Nanobody variants against the PqqA binding protein

The nanobody covers a largely helical surface of the PqqA binding protein from Pseudomonadota, where hydrophobic side chains lie among polar and acidic ones, and extends onto neighbouring loop and strand residues. All structures and effects described here are predictions from a model, and none has been checked by experiment.

Target sequence: MNGPSLATTVVPRVGAGFRLQWEPAQDAHVLLYPEGMVKLNPSAGEIMKRCDGERSLGAIVNELETVFNAQGLHGDVEAFVRMAGQQRWLQWD

Starting nanobody: EVQLVESGGGVVQPGGSLRLSCAASGFTFAINEMYWYRQAAGIERELIASITYTGRAKYVKSVKGRFTISRDNSENTMYLQMNSLRAEDTGLYYCAKLKDPFIDIPGVTSLDEFYWGQGTLVTVSS

Here is the predicted structure of the unmutated complex.
């Protein structure tokens, strides 16, 4: 089973070995790594670009609710951050 | 459960217009990129248009300039306005969403990675 919920105080950042970049040819954010790249959909791009090692998960959710003009995004954002952590795209202390 | 229900298909003459709708439920629509696919008889489904959460659209060359994808996040509904219809546009039109709303794998996308509607038939009679 997947683990418990992440504390809203975790502060995610792009994982070691990955670099987040806007790629005009793909019209998307991408994660670059030595063996290739991962193209992010626009929603994932909005989450990832806020994972700067300074914003907490709670702050990221608050900003994204404005960006998506939506409420109740904590579960969706947490699910993404947890998956991205498992893929090492994101890390936190 | 995820549900996608297409409507608005019908019979139209060449040069005519139709507006398709896709009513969505069972997931957070506002964060999902949404897709229109079509399937002509005897071939596999093909992507024709996609739209991001902000309304940014992409189209394949065969429909660009004639079709317009749009969305209304308050109504959980995506639309496809089809103008200047041609006989080659005949087929079943499907609404789709990726099972994982955050991953877009460039260059390789299995049809098994989508949830699908049942399709709405568009017939452009000559």
């Amino acid at each position: 089973m997947n683990g418990p919920s992440l504390a809203t105080t975790v502060v995610p950042r792009v994982g070691a070995g990955f670099r987040l970049q806007w790629e005009p040819a793909q019209d998307a954010h991408v994660l670059l790594y030595p063996e290739g790249m991962v193209k992010l959909n626009p929603s994932a791009g909005e989450i990832m670009k806020r994972c700067d090692g300074e914003r907490s998960l709670g702050a990221i959710v608050n900003e994204l609710e404005t960006v998506f003009n939506a409420q109740g995004l904590h579960g969706d954002v947490e699910a993404f951050v947890r998956m991205a952590g498992q893929q090492r795209w994101l890390q936190w202390d | 459960e995820v549900q996608l229900v297409e409507s608005g298909g019908g019979v139209v003459q060449p040069g005519g217009s139709l507006r398709l709708s896709c009513a969505a439920s069972g997931f957070t629509f506002a964060i999902n990129e949404m897709y229109w696919y079509r399937q002509a008889a005897g071939i596999e489904r093909e992507l024709i248009a996609s739209i991001t959460y902000t309304g940014r659209a992409k189209y394949v060359k065969s429909v660009k300039g004639r079709f317009t994808i749009s969305r209304d996040n308050s109504e959980n509904t995506m639309y496809l306005q089809m103008n200047s219809l041609r006989a080659e546009d005949t087929g079943l039109y499907y609404c789709a969403k990726l099972k994982d709303p955050f991953i877009d794998i460039p260059g390789v996308t299995s049809l098994d990675e989508f949830y699908w509607g049942q399709g709405t038939l568009v017939t452009v009679s000559s």

Numbering runs sequentially along each chain and follows no antibody scheme. At the start, the binder's CDR1 hydrogen-bonds to target Ser43 and Asp76, its CDR2 reaches from target Asp27 to Phe68, and its CDR3 stretches from the helices to target Lys39. Each mutant is built on and compared with the template, meaning the best design so far.

1. Bearing the phenylalanine 102 to tyrosine substitution, the binder is predicted to bind the target less strongly. In the template, this CDR3 ring rests against Ser43, Ala44, Ile47, Asp76 and Phe80 of the target's helices. The mutant cannot be placed reliably, so its contacts are unknown, but this partly hydrophobic site may have no room or partner for an added hydroxyl. Phe102 stays.

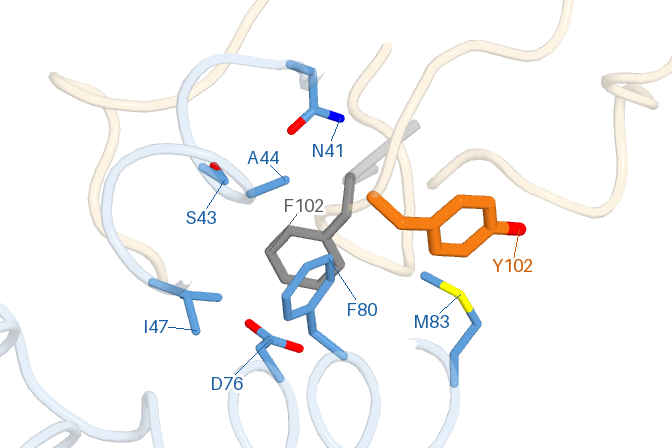
Phenylalanine 102 to tyrosine, with the old side chain in gray, the new one in orange and target residues, including Ile47, Asp76 and Phe80, in blue. Dashes in these pictures mark polar contacts in a single prediction; the description keeps to bonds found in a majority of the models.

2. Alanine 30 to tyrosine, together with tyrosine 53 to tryptophan, weakens predicted affinity for the target. Ala30 in CDR1 only grazes target Phe68 and Ala70, while Tyr53 in CDR2 lies against target Pro42, Ser43, Glu46, Val67 and Phe68 and hydrogen-bonds to Glu46. The mutant's position on the target is uncertain. Either larger ring could crowd the interface, and the pair alone cannot separate their effects.

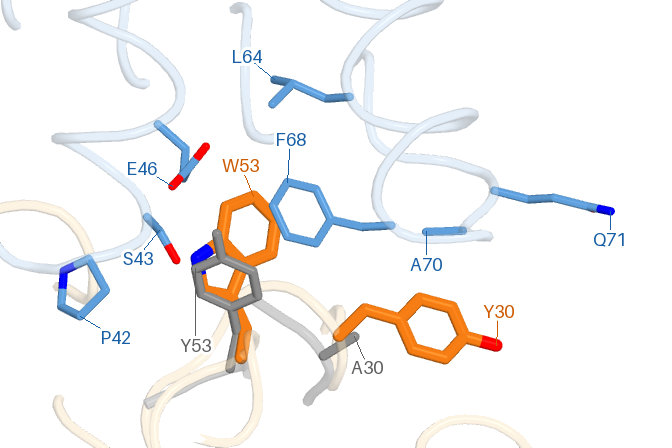
Alanine 30 to tyrosine and tyrosine 53 to tryptophan, with target Pro42, Glu46, Phe68 and Ala70.

3. What is modeled here is tyrosine 53 to tryptophan alone, and it appears to impair binding. Again no dependable arrangement emerges, so this substitution is harmful even with Ala30 intact. Tryptophan lacks the hydroxyl that suits target Glu46, and its broader ring probably fits less well between target Pro42 and Phe68.

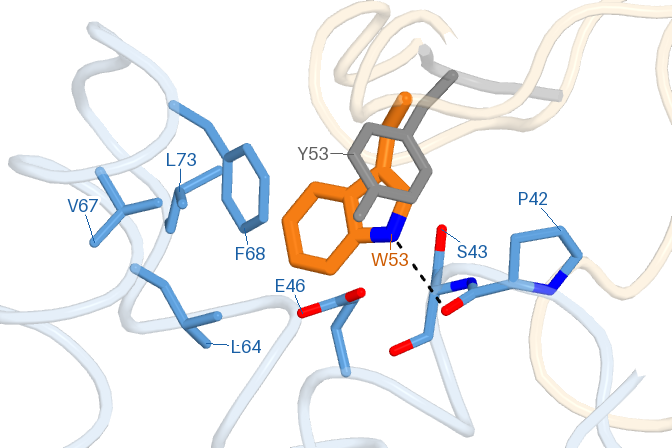
Tyrosine 53 to tryptophan, with target Pro42, Ser43, Glu46, Val67 and Phe68.

4. For arginine 56 to threonine, the computed verdict is roughly neutral for binding. Arg56 in CDR2 forms a salt bridge with target Asp27, whereas the shorter threonine makes no lasting contact. Binder Lys58 also ceases to sit near the like charge of target Lys39. Relief of that repulsion may offset the lost bridge, or the bridge may contribute little. The template keeps Arg56.

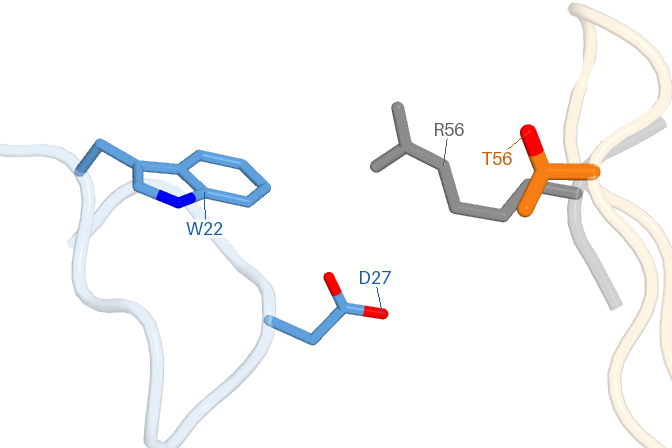
Arginine 56 to threonine, with target Trp22 and Asp27.

5. With glycine 107 changed to threonine, the binder is expected to bind much more strongly. Neither residue at this CDR3 position touches the target consistently, but nearby binder Ile103 gains a backbone hydrogen bond to Asn41 in a target loop. Glycine allows great backbone freedom, so a branched residue plausibly steadies CDR3 in a shape that supports this bond. The mutant becomes the template.

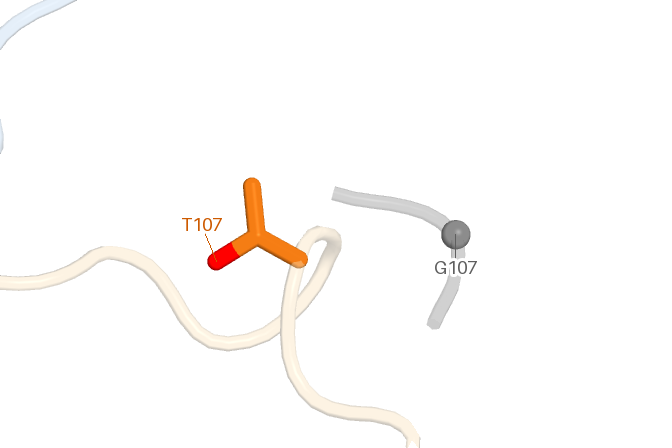
Glycine 107 to threonine, with the old binder laid onto the new pose and no target residue near enough to draw.

6. Alanine 30 to phenylalanine greatly weakens predicted affinity. The alanine methyl makes only glancing contact with target Phe68 and Ala70, and with a ring in its place the model finds no trustworthy binding position. What looks like an opening for more hydrophobic contact is probably too tight for an aromatic side chain. Ala30 stays.

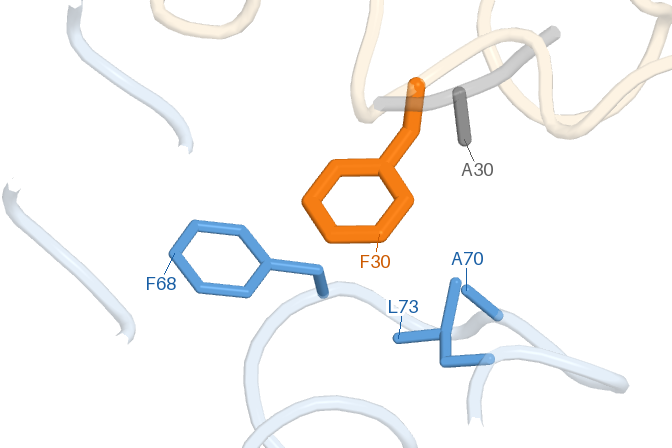
Alanine 30 to phenylalanine, with target Phe68, Ala70 and Leu73.

7. The modeled substitution is proline 106 to glutamate, and it appears to enhance binding greatly. In the current template, Pro106 of CDR3 has no persistent target contact. Glutamate forms a salt bridge with Lys39 on a target strand, while binder Asp104 gives up its own bridge to that lysine. Position 106 may offer a better approach to the charge, though removing proline could also help the loop settle. Glu106 joins Thr107 in the template.

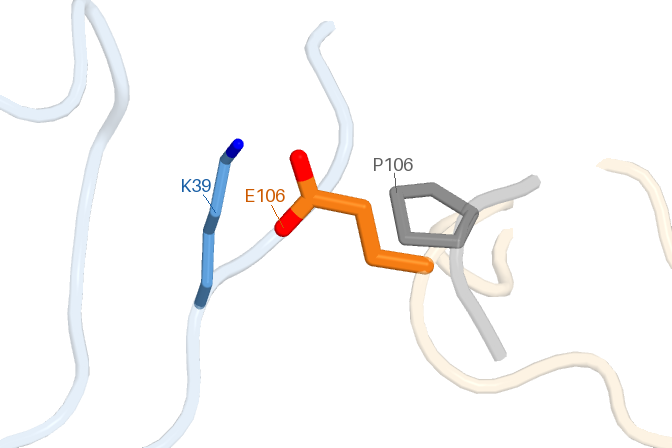
Proline 106 to glutamate, with target Lys39.

8. Aspartate 104 to proline, combined with threonine 107 to isoleucine, is computed to be destabilizing for binding. Asp104 in CDR3 leans against target Lys39, whereas proline merely brushes Lys39 and Asn41. Binder position 107 has no steady contact before or after. The thinner contact at 104 is a possible cause, but this mutant does not isolate it, and the template stands.

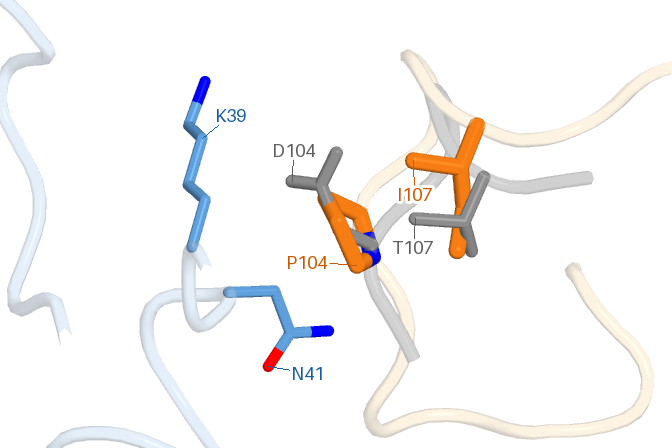
Aspartate 104 to proline and threonine 107 to isoleucine, with target Lys39 and Asn41.

9. Bearing the aspartate 104 to glutamine substitution, the binder is predicted to bind less strongly. Glutamine keeps the contact with target Lys39, adds one with Asn41 and hydrogen-bonds to the backbone of target Leu40. However, binder Glu106 loses its salt bridge to Lys39. That loss, along with the removal of a negative charge beside the lysine, seems to outweigh the additions.

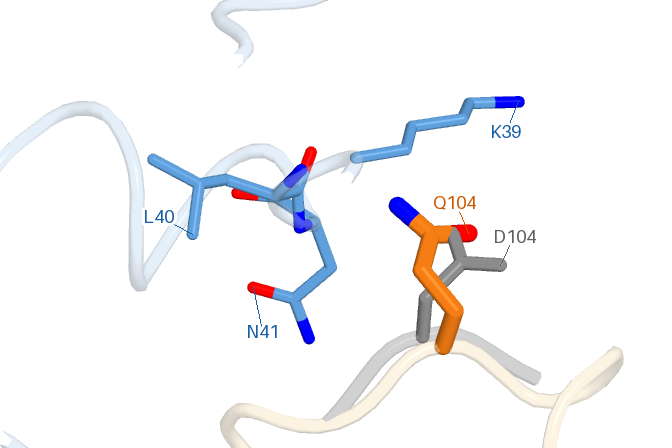
Aspartate 104 to glutamine, with target Lys39, Leu40 and Asn41.

10. Tyrosine 53 to phenylalanine, paired with valine 108 to proline, sharply lowers computed affinity. The template's Tyr53 hydrogen-bonds to target Glu46, while Val108 in CDR3 has no regular partner on the target. The mutant's placement is too uncertain to read contacts from. Losing the hydroxyl could be responsible, as could a proline that distorts CDR3, and neither substitution is kept.

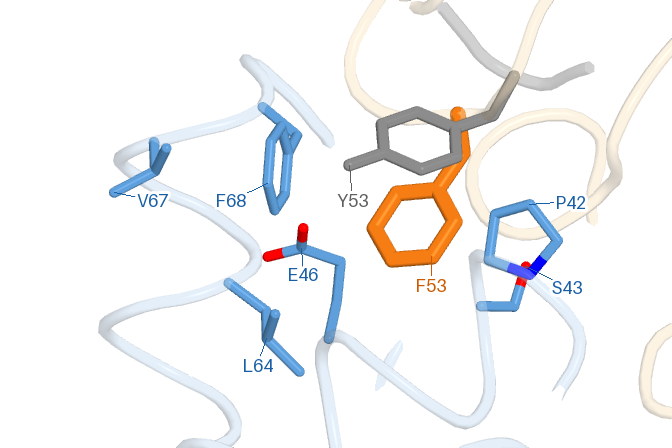
Tyrosine 53 to phenylalanine, with target Pro42, Ser43, Glu46 and Phe68.

11. In this case the model tests tyrosine 53 to isoleucine, which appears to impair binding severely. Isoleucine still meets target Ser43, Glu46 and Phe68, but loses the contact with Pro42 and the hydrogen bond to Glu46. Elsewhere, binder Glu33 reaches target Pro42, binder Thr54 takes over from Ile31 against target Phe68, and binder Asp104 regains its bridge to target Lys39. These adjustments apparently cannot replace the tyrosine's flat ring and hydroxyl.

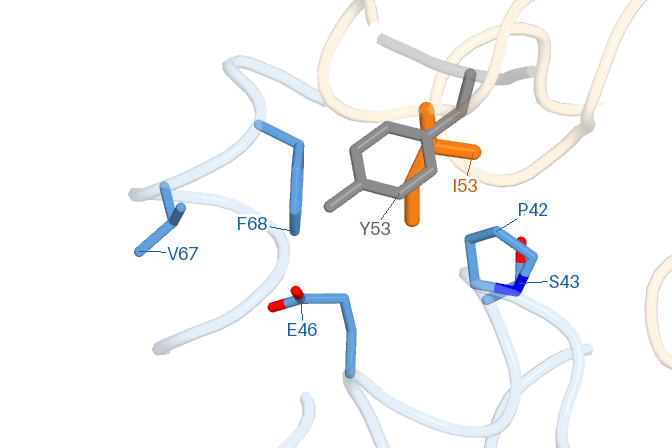
Tyrosine 53 to isoleucine, with target Pro42, Ser43, Glu46, Val67 and Phe68.

12. The substitution is aspartate 104 to glutamate, and the predicted verdict is about neutral for binding. Both side chains rest against target Lys39. The extra methylene seems to be tolerated when the negative charge is preserved, in contrast to the similarly sized but uncharged glutamine. The template retains Asp104.

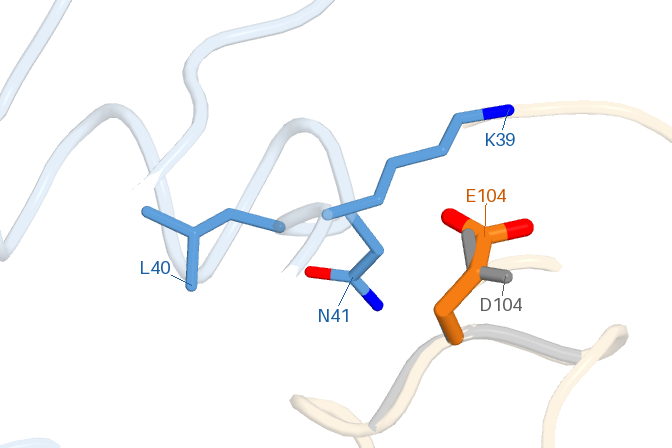
Aspartate 104 to glutamate, with target Lys39, Leu40 and Asn41.

13. Carrying aspartate 104 to proline alone, the binder is expected to hold the target less strongly. Close contact with target Lys39 gives way to a light touch on Lys39 and Asn41, and binder Ile31 parts from target Leu73. Proline removes the charge and restricts the backbone, either of which may matter. This substitution could by itself account for the result of mutant 8.

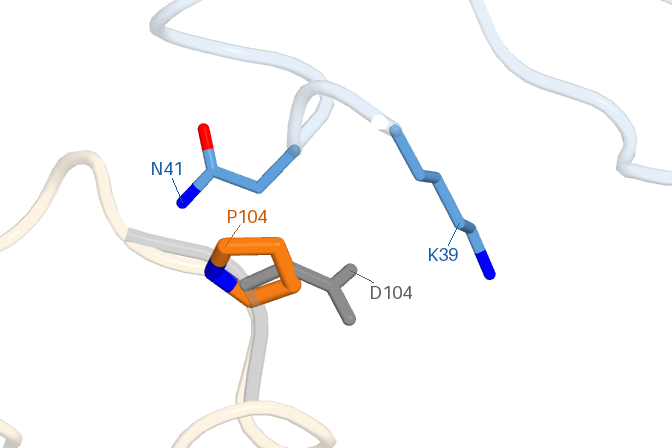
Aspartate 104 to proline, with target Lys39 and Asn41.

14. Isoleucine 103 to proline weakens modeled affinity by a wide margin. Proline still lies against target Asn41, but the backbone hydrogen bond to it disappears, as might be expected of a residue with no amide hydrogen. Binder Glu106 loses its bridge to target Lys39, binder Lys58 is no longer near that lysine, and binder Thr28 leaves target Leu73. Changes in all the CDRs suggest that the disturbance spreads across the interface. Ile103 stays.

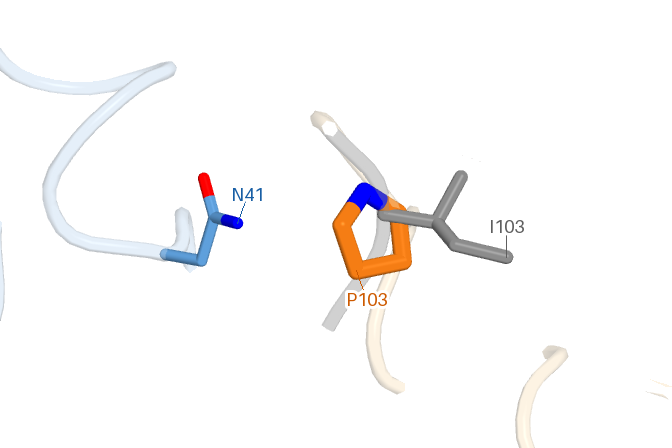
Isoleucine 103 to proline, with target Asn41.

15. What is modeled here is aspartate 104 to tyrosine, and it appears to impair binding. The tyrosine extends contact from target Lys39 to Leu40 and Asn41 and hydrogen-bonds to the Leu40 backbone. Binder Lys58 is no longer close to the like charge of target Lys39, but binder Glu106 loses its bridge to that lysine and binder Thr52 separates from target Pro42. As with glutamine, broader contact seems a poor exchange for charge pairing.

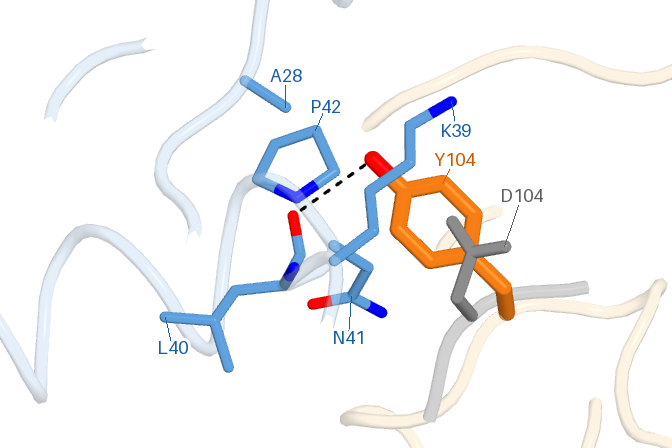
Aspartate 104 to tyrosine, with target Lys39, Leu40, Asn41 and Pro42.

16. For threonine 54 to aspartate together with threonine 107 to isoleucine, the computed verdict is stabilizing for binding. Neither position 54 in CDR2 nor position 107 in CDR3 keeps contact with the target before or after, so the contacts do not explain the gain. Neither substitution is tested alone, and both enter the template with the credit undivided.

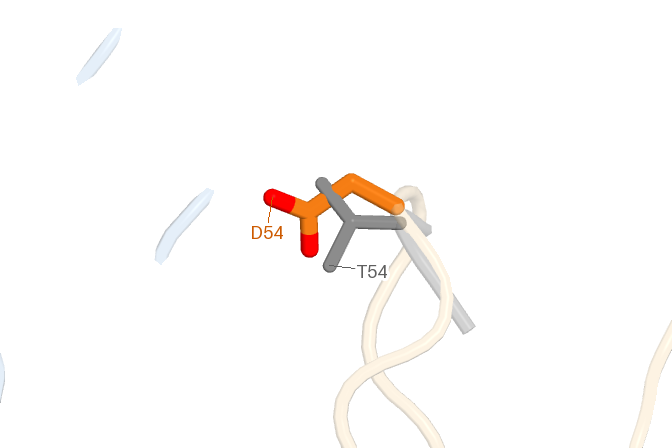
Threonine 54 to aspartate, with no target residue near enough to draw.

Mutant 16 is the best design overall. It differs from the start by threonine 54 to aspartate, proline 106 to glutamate and glycine 107 to isoleucine. It is predicted to bind far better than the starting nanobody, and its interface is modeled with confidence.

Final nanobody: EVQLVESGGGVVQPGGSLRLSCAASGFTFAINEMYWYRQAAGIERELIASITYDGRAKYVKSVKGRFTISRDNSENTMYLQMNSLRAEDTGLYYCAKLKDPFIDIEIVTSLDEFYWGQGTLVTVSS

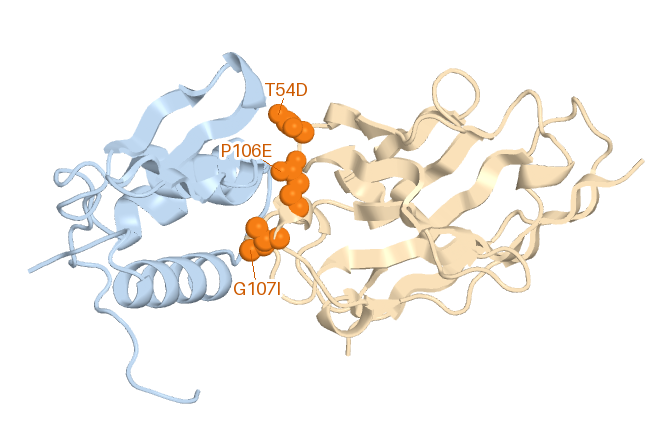
The whole final complex, with the target in pale blue, the binder in pale orange and the side chains that differ from the start as orange spheres.

Against the target's helices, the predictions favor a binder anchored by Tyr53 and Phe102. Position 53 does best with a tyrosine, whose ring meets target Pro42 and Phe68 while its hydroxyl can serve Glu46. Tryptophan and isoleucine both fall short there. Position 102 prefers phenylalanine to tyrosine beside target Ile47 and Phe80. Binder Thr28 and Ile31 add hydrogen bonds to target Asp76 and Ser43 respectively, though neither position is varied.

Along the target's strand and loop, the predictions favor an acidic CDR3 with a well-placed backbone. That means glutamate at 106 to pair with target Lys39, aspartate or glutamate at 104, a residue at 103 whose backbone can hydrogen-bond to target Asn41, and a branched residue in place of glycine at 107. Binder Asp54 is supported only in combination with Ile107, and the bridge from binder Arg56 to target Asp27 appears dispensable. The predictions argue against aromatic bulk at binder position 30, proline at 103 or 104, and uncharged residues at 104 that gain contact at the expense of the salt bridge to target Lys39.